A nanobody against a NYN domain-containing protein, mutation by mutation

The starting design is a nanobody (VHH) that rests against helices and loops of its target, a NYN domain-containing protein, using all three CDRs and some framework. Nothing here is measured: the structures and outcomes are all computed predictions.

Target sequence: MGGNGRPGWRWLDLRALATSIVAARPEWRDSHVARVVYCTTPIDGASNPSGAADQEIYLRALRAAKAVDEITKGRYITKIVKAPLAVRGPKGQAILAAPTWPVMVQDPAGQPVPDARFLVSVAQREEKGSDVNVASHLLLDLLHQRITAAVVISNDSDLAFPVAQARELIPVGMVNPSKNYTAGALRGSPHAGVGRHWWRSLRDTDLTAAQLPVQIGAITRPPGW

Starting nanobody: QVQLQESGGGLVQPGGSLRLSCAASGFTSSIIQMRWYRQAPGEEREFVAFIMTKDGLTNYADSVKGRFTISRDNGKNTLYLQMNSLKPEDTAVYFCVAIDFLFQKSWGQGTQVTVSS

Predicted starting complex, target first:
Amino acid sequence: MGGNGRPGWRWLDLRALATSIVAARPEWRDSHVARVVYCTTPIDGASNPSGAADQEIYLRALRAAKAVDEITKGRYITKIVKAPLAVRGPKGQAILAAPTWPVMVQDPAGQPVPDARFLVSVAQREEKGSDVNVASHLLLDLLHQRITAAVVISNDSDLAFPVAQARELIPVGMVNPSKNYTAGALRGSPHAGVGRHWWRSLRDTDLTAAQLPVQIGAITRPPGW
Amino acid sequence: QVQLQESGGGLVQPGGSLRLSCAASGFTSSIIQMRWYRQAPGEEREFVAFIMTKDGLTNYADSVKGRFTISRDNGKNTLYLQMNSLKPEDTAVYFCVAIDFLFQKSWGQGTQVTVSS
């Protein structure tokens, strides 16, 4: 499940969202949402304590409202990677950066080294586990024969193979939560496997129509959500 | 290997009913889903319905919802398609399909259903 980080729309009722998406499909109008699974990654409390606290409030709200049947958490890792320094070429391609004025490279004899390249160490923060958790839940529910259709809210091309396998047995709807075009690897054919697959983007109206109540028992929506 | 044999096709008037059967033999314990497809002359095969073998969950094409019912017997070696309120548009060869846990498909040879005055 993709998260929406836009202020004022983060307090999302995931079951209401899934229900409205299914209800909007004429072919699926007699269907009901049997399971809602939210695959997310915990915010690091050490680096973002207010964000981590707000996320915990949201996850508790989801459970309290019964807006989700399962929450499965991934993790972030931070690592130092070494990569060649590059610039963006005219067609968006990566071109290795070369020495140019005012930063030049010389050999020990003082001669220019115009084909020198730079290797830089960068901190890279990488999310781990969300895609695997989405794929695992999809395929486990399918192979345990708990579902006859699925909606996957993601634009992650790494899901292409699991989604293609699910399409062999059940119709699958893909919902793109991002501003980007649907990943080409996720499109496939509406007639692949069992057929009747579909694609759409997530709209602002989908989000505004599917908000949790501001107050759920003792739980209150965080400021700015 | 799974072998499939359809039966129960025939000629019926509009508004009538037929019940198709599909007997499965061989390695039937490997089957996770069974399906009906149909193919009218000059057209591509069309999905009709499927049933999951564990809990009997079903799914239907919109064109047949409310008129057709897919089911399996208690022995789970026979697939059925009860077809009610038949229309001329339902005229086709109907195929039974079994899908195993490796997603391998086994097809029957088909049975003709003709809906005509």

Numbering runs sequentially along each chain, without an antibody scheme. The binder's Ile32, Gln33, Ile99 and Phe103 gather around target Leu169, and its Lys105 forms a salt bridge with neighboring target Glu168. CDR2 lies along target Gln145, Arg146 and Thr148, while framework Phe47 leans on target Val194 and Arg196. This design is the current lead until a variant scores above it.

Trial 1. What does leucine in place of Ile32, in CDR1, do?

Prediction: The variant scores about level with the current lead, so isoleucine stays. Ile32 rests against target Leu169, whereas leucine only grazes target Leu143, Gln145 and Leu169. Binder Lys65 also comes near the like-charged target Arg29. A hydrophobic side chain of equal size seems to be tolerated.

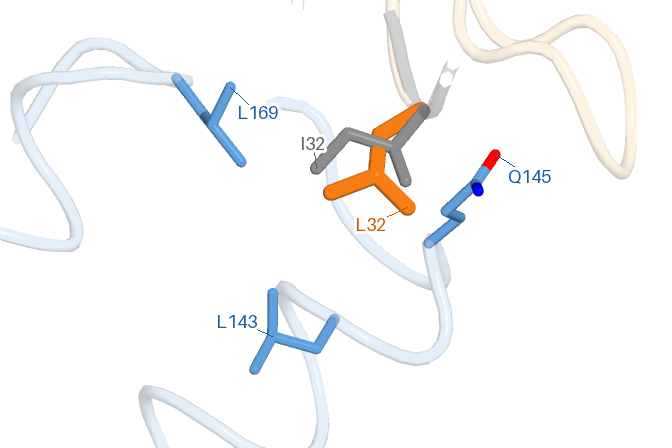
Leucine (orange) in place of Ile32 (gray), with target Leu143, Gln145 and Leu169 in blue. Each close-up shows one of several predicted models, with close polar atoms joined by dashes; some don't hold up in repeat predictions, and the text doesn't count them.

Trial 2. How does the design fare with leucine in place of Phe101, in CDR3?

Prediction: The mutation is favored by the calculation and joins the current lead. Neither the aromatic ring nor the smaller aliphatic side chain has a lasting contact with the target, so the contacts do not explain the gain.

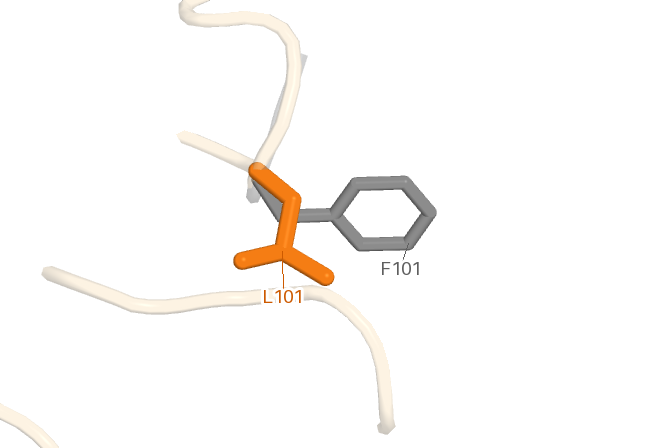
Leucine in place of Phe101, with no target residue close enough to draw.

Trial 3. What follows from methionine in place of Phe50 in CDR2, together with methionine in place of Ile99 and asparagine in place of Phe103 in CDR3?

Prediction: A large predicted loss follows, and the set is dropped. In the current lead, Phe50 nestles against target Thr148, Ile170, Pro171 and Val194, Ile99 meets target Leu169, and Phe103 covers target Leu143, Gln165, Glu168 and Leu169. The variant cannot be placed reliably on the target. Disturbing so much nonpolar packing is a plausible cause, but this trial cannot assign the loss to any one mutation.

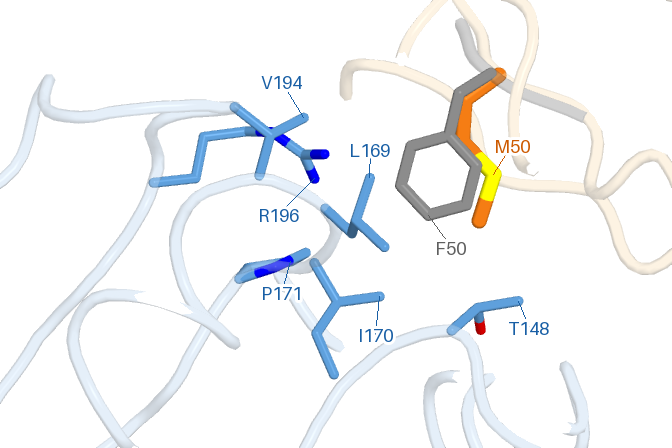
Methionine in place of Phe50, laid onto the earlier design's pose, with target Thr148, Leu169, Ile170, Pro171, Val194 and Arg196.

Trial 4. What is the effect of serine in place of Leu102, in CDR3?

Prediction: There is no clear predicted gain or loss, and leucine is retained. Neither residue engages the target consistently, which may be why a small polar side chain serves as well as a hydrophobic one.

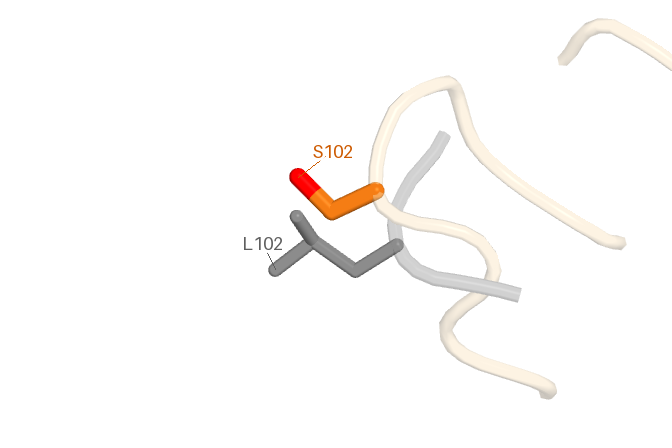
Serine in place of Leu102, with no target residue near enough to show.

Trial 5. What happens with glycine in place of Phe50, in CDR2?

Prediction: The variant scores far below the current lead and is discarded. Glycine removes the ring that lies against target Thr148, Ile170, Pro171 and Val194, and no dependable binding arrangement emerges. This largely nonpolar patch probably needs a bulky partner, although glycine could also loosen the binder's backbone.

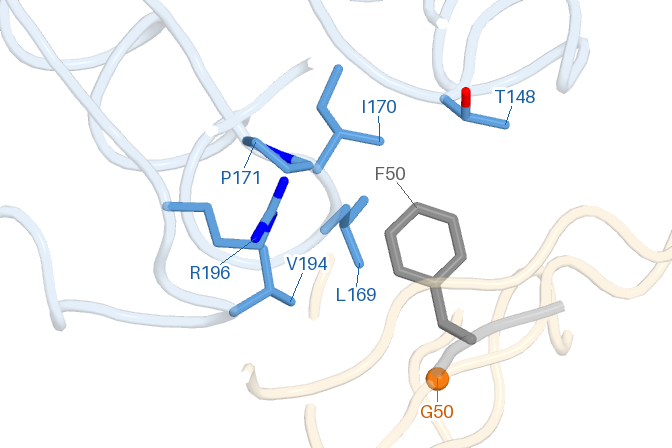
Glycine in place of Phe50, with target Thr148, Leu169, Ile170, Pro171, Val194 and Arg196.

Trial 6. How does leucine in place of Gln33, in CDR1, compare?

Prediction: It is strongly disfavored by the calculation, so glutamine stays. Gln33 both touches target Leu169 and hydrogen-bonds to its backbone. With leucine, the binder's position becomes uncertain. A leucine side chain offers nonpolar surface but cannot hydrogen-bond, which suggests that the polar contact matters.

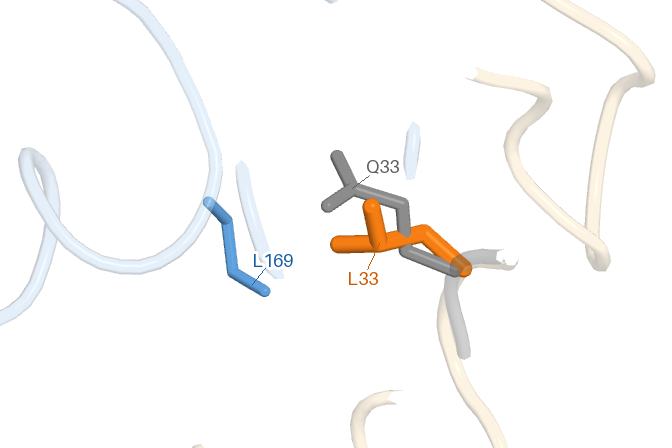
Leucine in place of Gln33, superimposed on the earlier design's pose beside target Leu169.

Trial 7. What comes of valine in place of Thr53 and tyrosine in place of Asp55 in CDR2, with asparagine in place of Phe103 in CDR3?

Prediction: This is a better predicted binder, and all three mutations enter the current lead. Val53 keeps the hydrogen bond to target Gln145, which is made through the binder's backbone. Tyr55 settles against that glutamine, which Asp55 only brushed, and binder Ile32 gains contact with it too. Asn103 still meets target Glu168 but gives up the ring's contacts with Leu143, Gln165 and Leu169. Closer packing around target Gln145 may outweigh that sacrifice, though this trial does not separate the mutations.

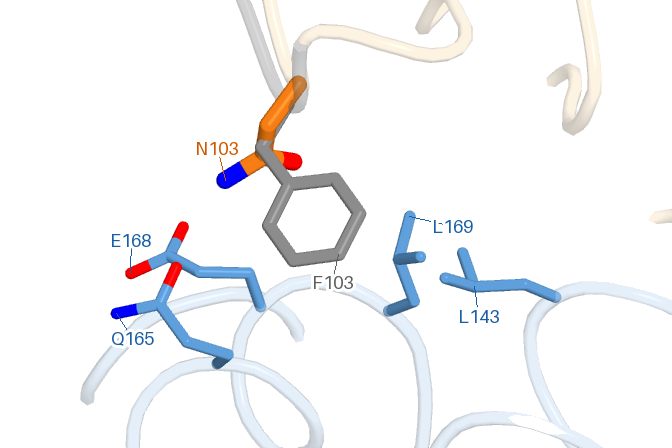
Asparagine in place of Phe103, with target Leu143, Gln165, Glu168 and Leu169.

Trial 8. Where does threonine in place of Ile32, in CDR1, leave the design?

Prediction: It scores far below the current lead, which keeps isoleucine. Ile32 now lies against target Gln145 and Leu169, while the threonine variant has no trustworthy placement. Threonine branches like isoleucine but is smaller and polar. Since leucine was tolerated earlier, hydrophobic bulk seems to count for more than branching.

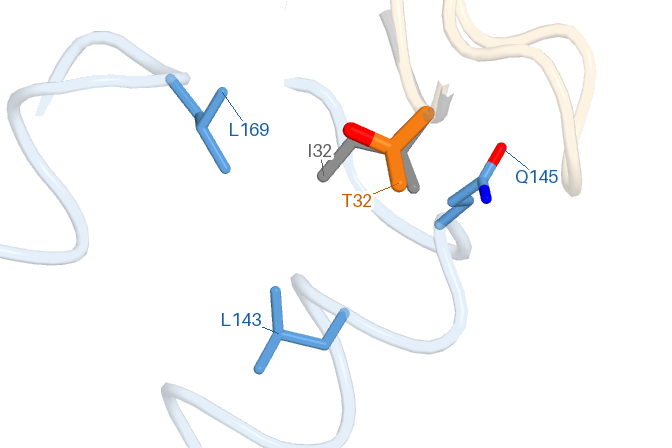
Threonine in place of Ile32, laid onto the earlier design's pose, with target Leu143, Gln145 and Leu169.

Trial 9. What does glutamate in place of Ile32 do?

Prediction: The result is a much poorer predicted binder, and it is set aside. Isoleucine's fit against target Gln145 and Leu169 gives way to a complex too uncertain to read. Partly burying a charge beside a leucine is likely to be costly, in keeping with a preference for nonpolar side chains here.

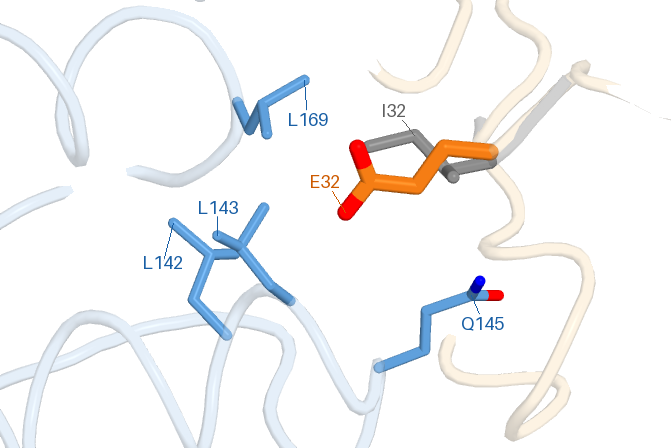
Glutamate in place of Ile32, overlaid on the earlier design's pose, with target Leu142, Leu143, Gln145 and Leu169.

Trial 10. How does the design respond to histidine in place of Gln33 in CDR1, plus tryptophan in place of Tyr55 and glycine in place of Asn59 in CDR2?

Prediction: The combination is heavily disfavored by the calculation and is not kept. Beforehand, Gln33 hydrogen-bonds to the backbone of target Leu169, Tyr55 leans on target Gln145, and Asn59 hydrogen-bonds to target Arg196 and the backbone of target Thr148. Afterward, the binder finds no convincing position. Glycine has no side chain to make those bonds, histidine changes the bonding geometry, and tryptophan needs more room. Any of these could contribute.

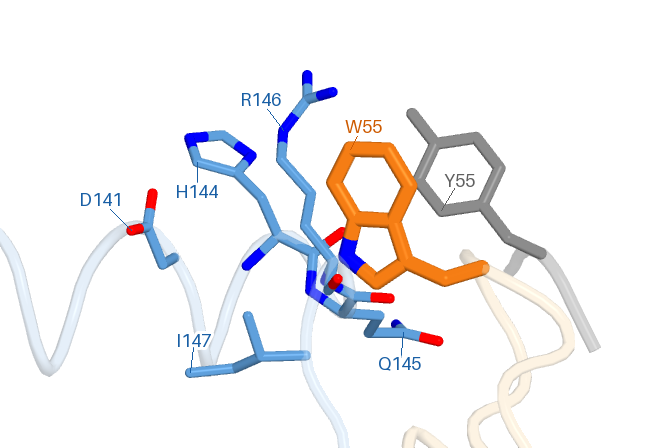
Tryptophan in place of Tyr55, laid onto the earlier design's pose, with target Asp141, His144, Gln145, Arg146 and Ile147.

Trial 11. What is the outcome of asparagine in place of Met52, in CDR2?

Prediction: It brings a predicted loss, so methionine remains. Both residues press against target Gln145, and asparagine adds a hydrogen bond to its backbone, but binder Ile32 loses touch with that glutamine. The new bond may not repay the cost of stripping water from an amide and weakening the nearby packing.

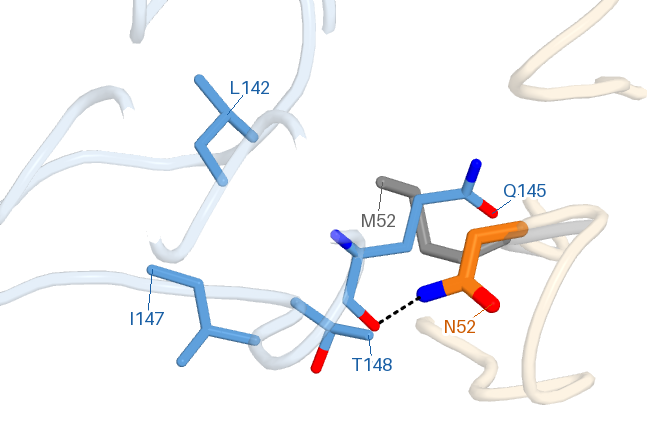
Asparagine in place of Met52, with target Leu142, Gln145, Ile147 and Thr148.

Trial 12. How does histidine in place of Lys54, in CDR2, fare?

Prediction: The predicted loss is large, and lysine stays. Lys54 lies along target Gln145 and hydrogen-bonds to it through its own backbone, whereas the histidine variant cannot be positioned with confidence. Histidine could in principle make the same backbone bond, so lysine's reach, flexibility or charge may be what is missed.

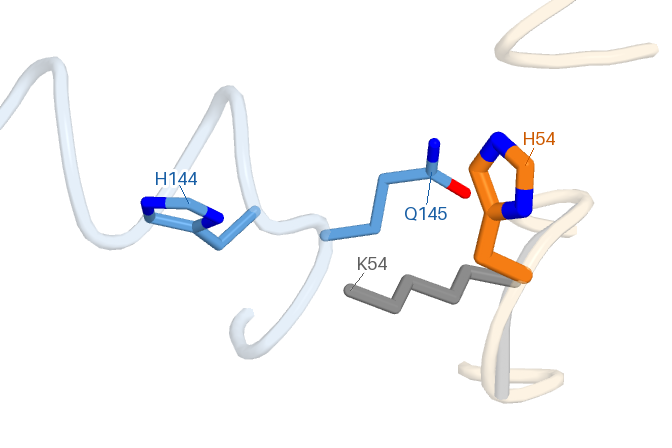
Histidine in place of Lys54, superimposed on the earlier design's pose, with target His144 and Gln145.

Trial 13. What happens with phenylalanine in place of Asn103, in CDR3?

Prediction: The variant scores above the current lead and replaces it. Asparagine reaches only target Glu168, while the restored ring also covers target Leu143, Gln165 and Leu169, probably shielding the leucines from water. With position 103 now tested alone, the gain in trial 7 appears to come from Val53, Tyr55 or both, despite the asparagine.

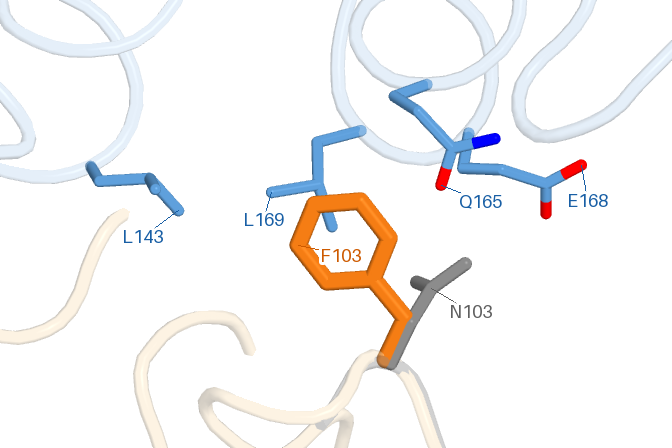
Phenylalanine in place of Asn103, with target Leu143, Gln165, Glu168 and Leu169.

Trial 14. What follows from glutamate in place of Met34, in CDR1?

Prediction: The calculation favors neither version, and methionine is kept. Neither side chain holds a contact with the target, which fits the neutral result but says little about how the nanobody's fold would tolerate the charge.

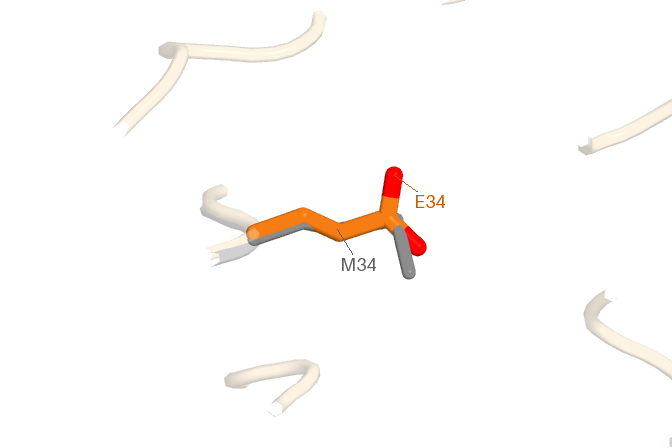
Glutamate in place of Met34, with no target residue close enough to draw.

The best design overall comes from trial 13 and is a far better predicted binder than the start. It carries valine in place of Thr53, tyrosine in place of Asp55 and leucine in place of Phe101. Its interface is modelled with confidence, and Tyr55 now rests on target Arg146 rather than Gln145.

Final nanobody: QVQLQESGGGLVQPGGSLRLSCAASGFTSSIIQMRWYRQAPGEEREFVAFIMVKYGLTNYADSVKGRFTISRDNGKNTLYLQMNSLKPEDTAVYFCVAIDLLFQKSWGQGTQVTVSS

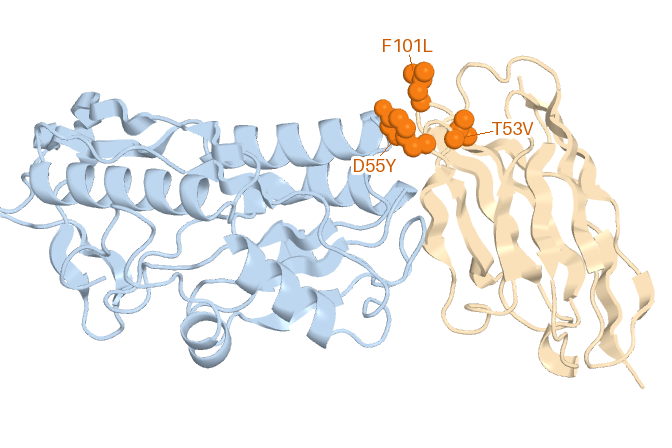
The whole final complex, with the target pale blue, the binder pale orange and the side chains that differ from the start as orange spheres.

Against this target, the predictions favor nonpolar cover for two patches. The one around target Leu169 takes an isoleucine-sized hydrophobic residue at binder position 32 and phenylalanine at 103. The one around target Ile170, Pro171 and Val194 takes binder Phe50. Along target Gln145 and Arg146, the favored CDR2 has Met52 and Lys54, with Val53 and Tyr55 supported only as a pair. Binder Gln33 supplies a hydrogen bond to the target backbone, and the polar contacts of binder Arg35, Asn59 and Lys105 persist, though none of these last three is tested alone.

The predictions argue against a small polar or acidic residue at binder position 32, glycine at 50, leucine at 33, histidine at 54, and asparagine at 52 or 103. They favor keeping packing and existing hydrogen bonds together over trading one for the other.